Sequence changes in a nanobody against a DUF1330 domain-containing protein, mutant by mutant

The target is a DUF1330 domain-containing protein from Candidatus Pelagibacter sp., and the binder is a nanobody.

Target sequence: MTKGYMVADLHVRDKEGLEKFRKMAKPILEEYGGKALVRTPNAEAREGKKTGVVVVIEFESMDQARKCYELEAYQVAKAVRDKACDTDLFLAEGV

Starting nanobody sequence: QVQLQESGGGLVQPGGSLRLSCAASGTISRGNYMGWYRQAPGKERELVASILGDTIPTYAESVEGRFTISRDNVKNTLYLQMNSLKPEDTAMYYCRDLFSESWGQGTQVTVSS

Computed backbone of the complex, before any changes:
Amino acid sequence: MTKGYMVADLHVRDKEGLEKFRKMAKPILEEYGGKALVRTPNAEAREGKKTGVVVVIEFESMDQARKCYELEAYQVAKAVRDKACDTDLFLAEGV
Amino acid sequence: QVQLQESGGGLVQPGGSLRLSCAASGTISRGNYMGWYRQAPGKERELVASILGDTIPTYAESVEGRFTISRDNVKNTLYLQMNSLKPEDTAMYYCRDLFSESWGQGTQVTVSS
């Protein structure tokens, strides 16, 4: 069974809005078994474009990652995040 | 599984107030994340307000400053205080557990002179 990953790069415009999103998202991620493996504003840029806050959340499966993302509660939290951040987010299956 | 029953709707003049109630029975999702939605005729349901537990509310821009969402955890009841009502607030109002895909029957709010 391969894991699922939520991977994001958040370019923050409003730190208070991001904190509100984090509080809203925490119980949602926990309900779907999401584990934060990375959450740092200090990623070391070696190649490519400048990074913001780098986030990696591990789920037991890609299906769990999809269900979490598609949940209405997550989408409500996402709207708060999108006002606060420019976000690149994708779901990826692990090896 | 949670069962939700909305009440408190009615006919009110512009500028008036109503307080909607949503009685919850059964098990609320562990996130304890509730919201009010509304649907006007010919439109899609839209989120009006949400609250995580009893402390972190969100509001649609069209209602911010006029509506207040709150929750009584002892009575397991969600509220929407609606002040300064406008004709465009006319809709069927639904409460929802945001971890759920189920909808109740709703309560009608009609704002007209």

All structures here are computed models, and the effect of each sequence change was inferred from a structure prediction model's score for the interface, not measured in the lab.

The first mutant carried Phe99Leu, in CDR3 of the nanobody. In the parent sequence, Phe99 lay against the target's Ile28, Glu31, Leu71 and Ala73. The mutation gave a predicted loss, so the parent sequence stayed as it was. Leu99 kept only the contact with the target's Ile28, and the binder's Arg96 no longer touched the target's Glu72. A likely reason is that leucine, smaller than phenylalanine and not aromatic, covered less of this patch.

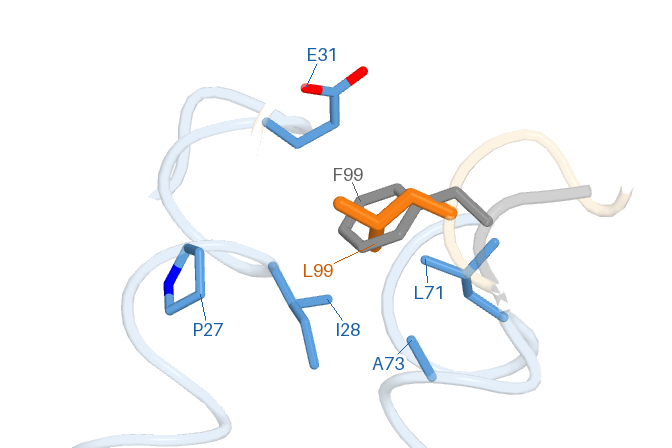
Close-up of Phe99Leu with the target's Pro27, Ile28, Glu31, Leu71 and Ala73; the old side chain is gray, the new one orange and the target's residues blue. Dashes in these pictures mark polar contacts in a single prediction; the text goes by what most predictions agree on, which may be fewer bonds.

The next mutant had Arg96Asn, also in CDR3. Arg96 rested against the target's Glu72, a helix residue with a negative charge. This was a large predicted loss, and the parent sequence was kept. The model no longer placed the binder with any confidence, so there are no new contacts to read. The loss of a positive charge facing Glu72 probably mattered, since asparagine is neutral as well as shorter.

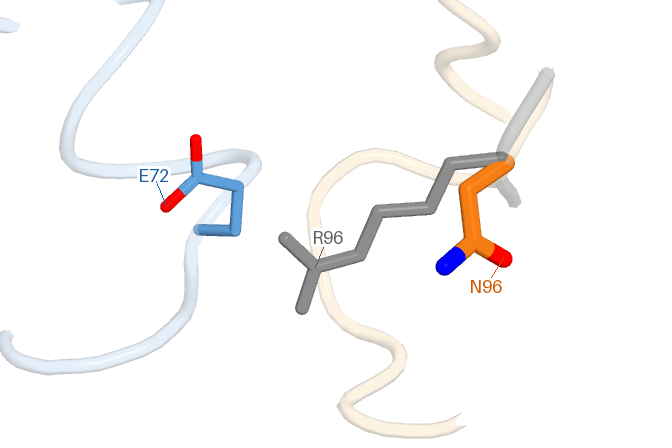
Close-up of Arg96Asn, with the variant laid onto the earlier design's pose, and the target's Glu72.

Position 99 came up again with Phe99Met. As before, the phenylalanine being replaced touched Ile28, Glu31, Leu71 and Ala73 of the target. The mutant was predicted to bind more tightly than the parent sequence and replaced it. Met99 held on to Ile28, Glu31 and Leu71, giving up only Ala73, while the binder's Arg96 now formed a salt bridge with the target's Glu72. Methionine is long, flexible and nonpolar, which may let it follow this surface better than either phenylalanine or the shorter leucine.

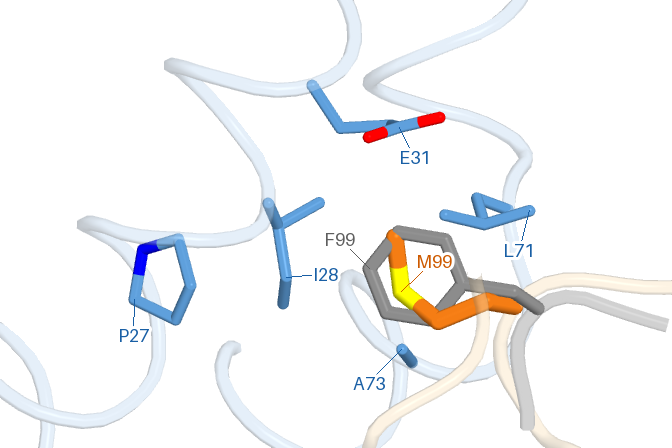
Close-up of Phe99Met with the target's Pro27, Ile28, Glu31, Leu71 and Ala73.

Two neighbors of Met99 changed together in the next mutant: Leu98Phe and Ser100Tyr. Leu98 sat against the target's Glu72 and Ala73, with a backbone-to-backbone hydrogen bond to Ala73, whereas Ser100 made only marginal contact with the target's Leu71. The pair was predicted to destabilize the complex severely, and the parent sequence did not change. No trustworthy interface was modelled. Two bulky aromatic rings may have been too large for the space here, but the result can't be assigned to one mutation or the other.

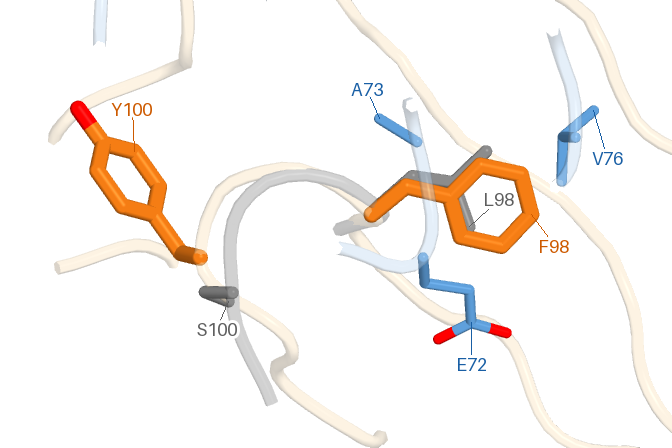
Close-up of Leu98Phe and Ser100Tyr with the target's Glu72, Ala73 and Val76.

Another double mutant combined Tyr33Arg in CDR1 with Leu98Met in CDR3. Tyr33 packed against Met24, Ile28 and Ala73 of the target, and Leu98 had the Glu72 and Ala73 contacts just described. The prediction was a large loss, leaving the parent sequence in place. Again the binder had no reliable placement. Putting a charged arginine among the target's nonpolar Met24, Ile28 and Ala73 is a plausible problem, although the pairing leaves the share of Leu98Met unknown.

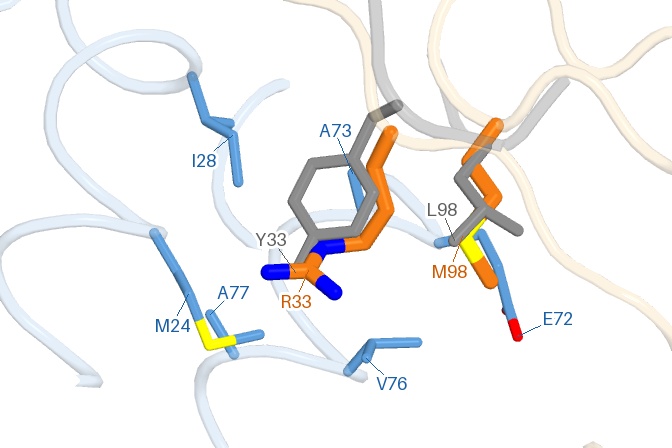
Close-up of Tyr33Arg and Leu98Met, with the variant laid onto the earlier design's pose, and the target's Met24, Ile28, Glu72, Ala73, Val76 and Ala77.

The same two positions were changed differently in the Tyr33Val, Leu98Arg mutant. The side chains removed were the same, with Tyr33 on Met24, Ile28 and Ala73 and Leu98 on Glu72 and Ala73. It was predicted to bind far more weakly than the parent sequence, which was retained. The model offered no dependable contacts for either new residue. Valine is nonpolar but much smaller than tyrosine and has no ring, so lost coverage may have contributed, alongside whatever the new arginine did.

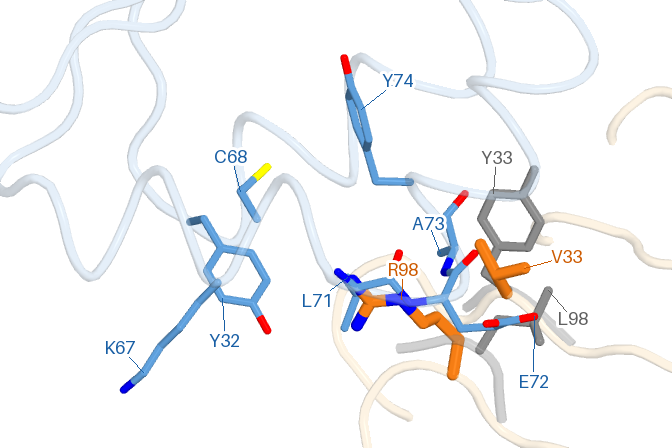
Close-up of Tyr33Val and Leu98Arg, with the variant laid onto the earlier design's pose, and the target's Tyr32, Lys67, Cys68, Leu71, Glu72, Ala73 and Tyr74.

Attention then moved to CDR2, with Pro57Thr and Thr58Val in one mutant. Pro57 made a hydrogen bond to the target's Lys20 through its backbone, and Thr58 packed on the target's Met24. Together the mutations were predicted to stabilize the complex, and they became part of the parent sequence. Thr57 kept the backbone bond to Lys20, while Val58 touched both Met24 and Val76. Elsewhere, the binder's Glu101 gained contacts with the target's Leu71 and Glu72, and Tyr33 lost Met24 and Ile28. Valine's nonpolar side chain probably suits Met24 and Val76 better than threonine's hydroxyl, but the two mutations were not separated.

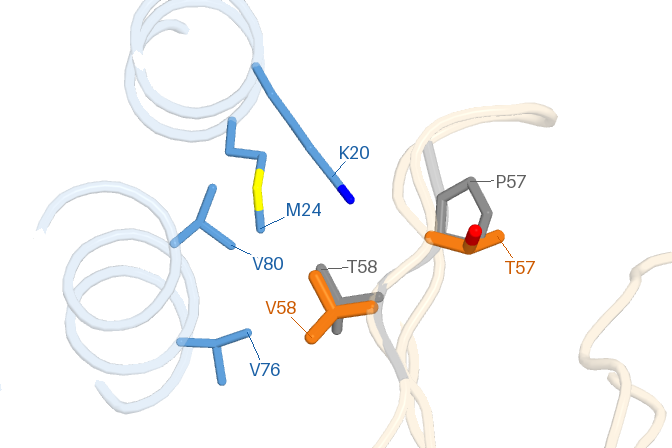
Close-up of Pro57Thr and Thr58Val with the target's Lys20, Met24, Val76 and Val80.

The next mutant joined Leu52Tyr in CDR2 to Arg96Lys in CDR3. Leu52 packed on the target's Met24 and Pro27, and Arg96 both packed on and formed a salt bridge with Glu72. The predicted effect was neutral, and the parent sequence was left alone. Tyr52 reached Met24, Ala73 and Val76 and its side chain hydrogen-bonded to the backbone of Ala73, but Lys96 made no lasting contact with the target. The new tyrosine contacts may have offset the lost salt bridge, though the combined result cannot prove that.

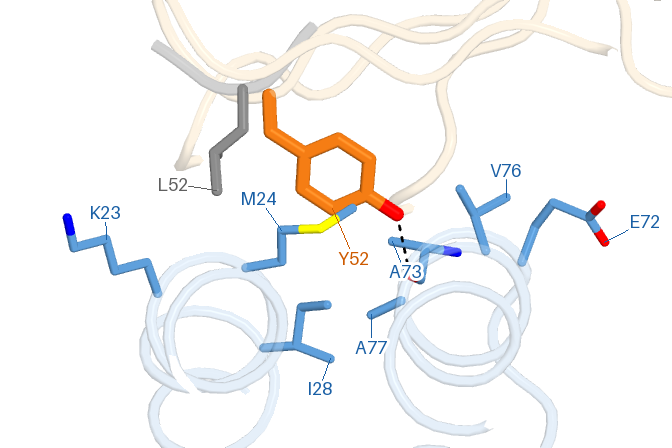
Close-up of Leu52Tyr with the target's Lys23, Met24, Ile28, Glu72, Ala73, Val76 and Ala77.

Tyr33Arg then returned, this time with Ile56Leu in CDR2. In the current parent sequence Tyr33 touched only the target's Ala73, and Ile56 lay across Lys20, Lys23 and Met24. This mutant had a large predicted loss and was not carried forward. Its interface could not be modelled with confidence. Arginine's charge beside a mostly nonpolar patch is again a reasonable suspect, with the caveat that Ile56Leu was present too.

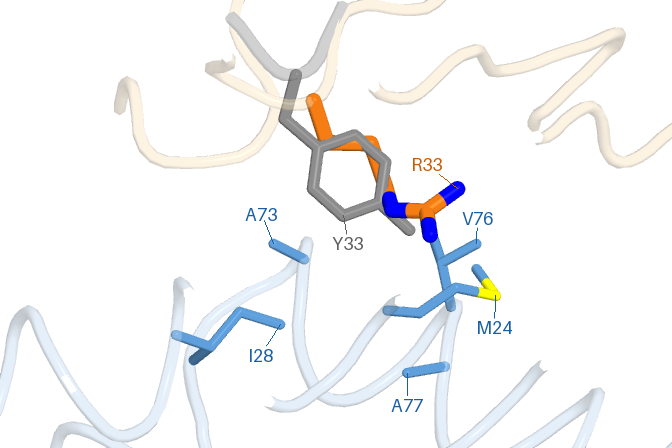
Close-up of Tyr33Arg, with the variant laid onto the earlier design's pose, and the target's Met24, Ile28, Ala73, Val76 and Ala77.

Leu52Asp and Leu98Val were tested as a pair. Leu52 covered the target's Met24 and Pro27, while Leu98 packed on Glu72 and Ala73 and shared the backbone-to-backbone hydrogen bond with Ala73. The complex was predicted to be strongly destabilized, so the parent sequence stood. No credible set of contacts came out of the model. A negatively charged aspartate is a poor chemical match for Met24 and Pro27, yet this mutant alone can't show how much of the loss came from position 52.

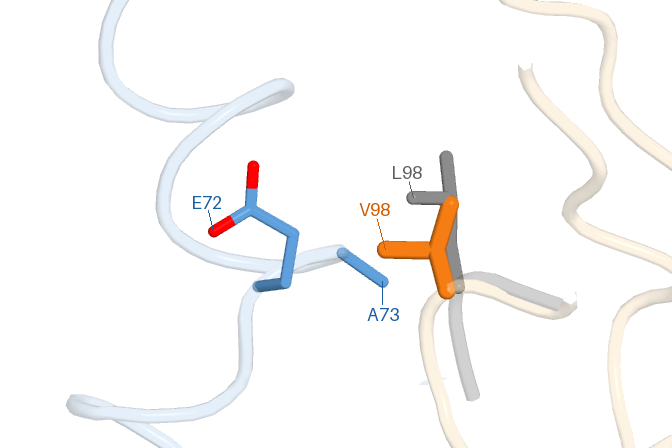
Close-up of Leu98Val, with the variant laid onto the earlier design's pose, and the target's Glu72 and Ala73.

Another mutant had Arg30Thr in CDR1 and Ile56Pro in CDR2. Arg30 formed a salt bridge with the target's Glu31, and Ile56 packed on Lys20, Lys23 and Met24. It was predicted to bind more weakly than the parent sequence, which was kept. Neither Thr30 nor Pro56 held a stable contact with the target, and the binder's Leu52 and Val58 both lost Met24. Threonine cannot replace arginine's charge, which may explain part of the loss, but Ile56Pro could equally be responsible.

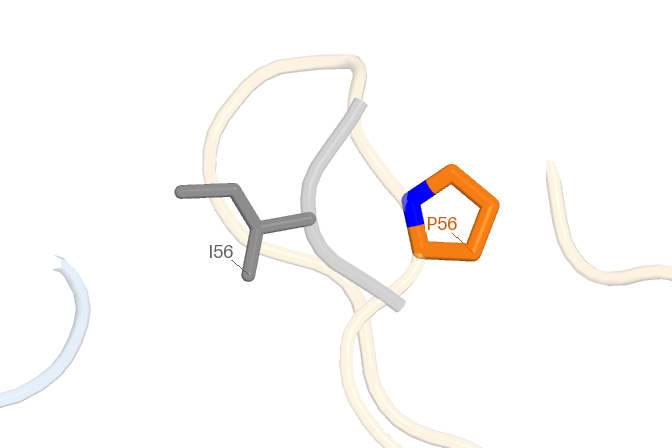
Close-up of Ile56Pro, with the old binder laid onto the new pose; no target residue is close enough to be drawn.

Ile56Leu was next tried by itself. The isoleucine touched the target's Lys20, Lys23 and Met24. The prediction showed essentially no change, and the mutation was not adopted. Leu56 kept only Lys23, and Arg30 lost its salt bridge with the target's Glu31, while Tyr33 picked up Ile28 and Val76. Leucine and isoleucine are equal in size and both nonpolar, which fits a neutral result.

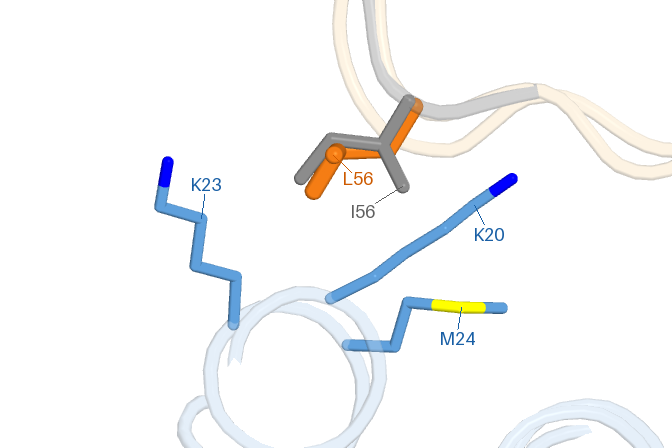
Close-up of Ile56Leu with the target's Lys20, Lys23 and Met24.

Leu98Val was also made as a single mutation. Leu98 still packed on the target's Glu72 and Ala73 and had its backbone-to-backbone hydrogen bond with Ala73. On its own, valine brought a large predicted loss, and the parent sequence remained unchanged. Val98 still touched Glu72 and Ala73, but the backbone bond was gone, as were the binder Glu101's contacts with Glu72. Valine is only slightly smaller than leucine, so the weakened surroundings may matter more than the packing of residue 98 itself.

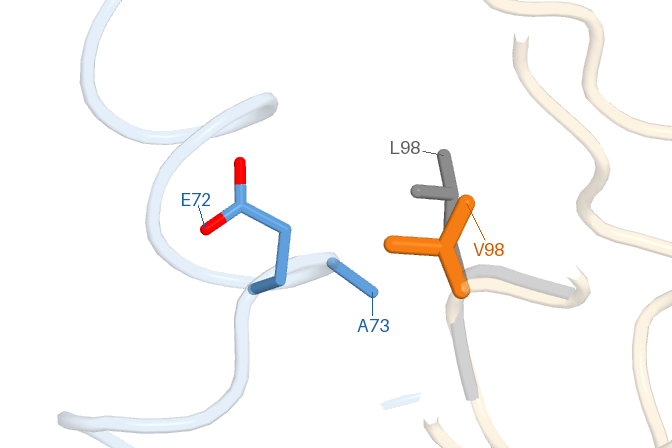
Close-up of Leu98Val with the target's Glu72 and Ala73.

Then came Asn32Leu in CDR1 together with Ile56Leu. Asn32 had no lasting contact with the target, and Ile56 packed on Lys20, Lys23 and Met24. This pair gave a predicted gain and became the new parent sequence. Leu56 touched Lys23 and Met24, Leu32 came only marginally close to the target's Pro27, Tyr33 gained Ile28 and Val76, and the binder's Leu52 gained Ile28. Since Ile56Leu alone was neutral, Asn32Leu seems to have been needed, perhaps because leucine is less polar than asparagine. Its few direct contacts do not fully explain the gain.

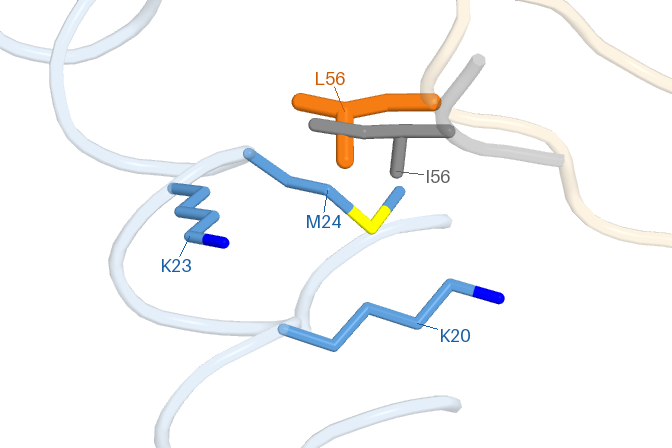
Close-up of Ile56Leu with the target's Lys20, Lys23 and Met24.

Leu52Met was a single mutation in CDR2. Leu52 now packed on the target's Met24, Pro27 and Ile28. The mutant was predicted to bind about as well as the parent sequence, which was not altered. Met52 touched the same three residues, as might be expected when one nonpolar side chain replaces another of similar size.

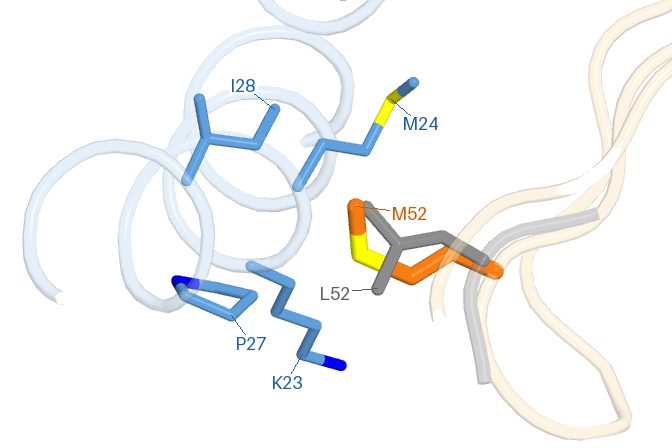
Close-up of Leu52Met with the target's Lys23, Met24, Pro27 and Ile28.

One more double mutant paired Tyr33Ala with Leu98Arg. Tyr33 packed on the target's Met24, Ile28, Ala73 and Val76, and Leu98 on Glu72, Ala73 and Val76. The predicted loss was large, and the parent sequence was kept. Arg98 formed a salt bridge with Glu72, hydrogen-bonded to its backbone and packed on Ala73 and Val76, but Ala33 had only a marginal contact with Ala73. The small alanine probably left much of the tyrosine's nonpolar patch uncovered, and the new salt bridge did not make up for the combined change.

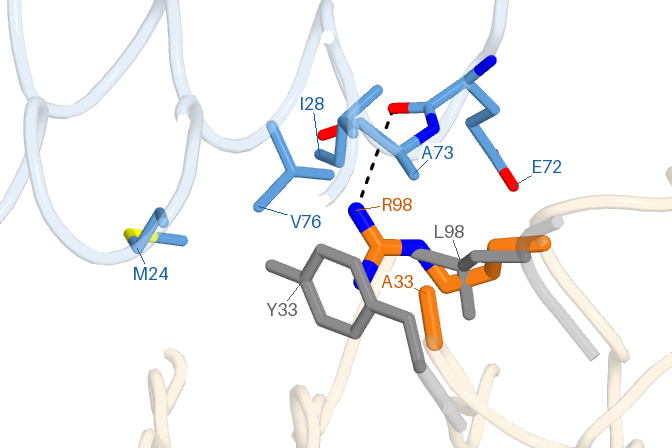
Close-up of Tyr33Ala and Leu98Arg with the target's Met24, Ile28, Glu72, Ala73 and Val76.

That left the Asn32Leu, Ile56Leu mutant as the overall best, with Phe99Met, Pro57Thr and Thr58Val already in its background. It was predicted to bind far more tightly than the starting nanobody, with a confidently modelled interface.

Final nanobody sequence: QVQLQESGGGLVQPGGSLRLSCAASGTISRGLYMGWYRQAPGKERELVASILGDTLTVYAESVEGRFTISRDNVKNTLYLQMNSLKPEDTAMYYCRDLMSESWGQGTQVTVSS

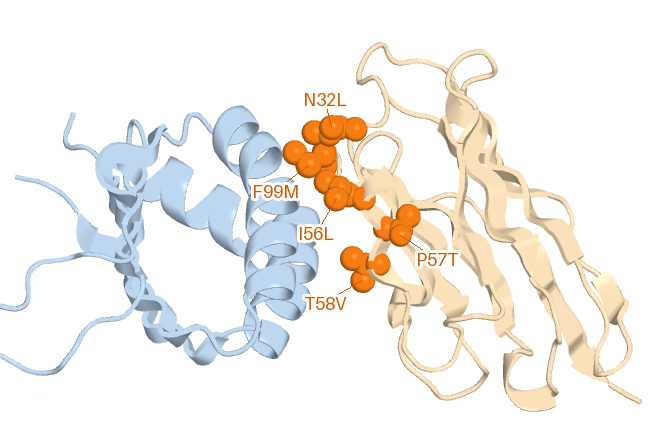
The whole final complex, with the target pale blue, the binder pale orange and the side chains that differ from the start shown as orange spheres.

As for what this target wants from a binder, the predictions favor nonpolar side chains over the helix surface formed by the target's Met24, Pro27, Ile28, Ala73 and Val76, with a positive charge facing Glu72. On the binder, position 98 looks the strictest. Leucine was best, and even valine alone was costly; phenylalanine, methionine and arginine also went with large losses, but only in combinations. Tyrosine is favored at position 33, where arginine, valine and alanine all appeared in much weaker mutants. The case against arginine is the clearest, because one of its partners, Ile56Leu, was neutral alone.

At position 99, the predictions favor methionine over phenylalanine, and phenylalanine over leucine. Position 96 should keep its arginine: asparagine alone was very damaging, while lysine was tolerated only alongside Leu52Tyr. Position 52 accepts leucine or methionine, and perhaps tyrosine; aspartate looks risky, but it was tested only with the harmful Leu98Val. Leucine and isoleucine both work at position 56, whereas proline there is doubtful, having been seen only with Arg30Thr. Thr57 with Val58, and Leu32 with Leu56, are best treated as helpful pairs. Above all, avoid putting charge or a much smaller side chain at position 33, and don't expect a new salt bridge to Glu72 to pay for losing Leu98 and Tyr33.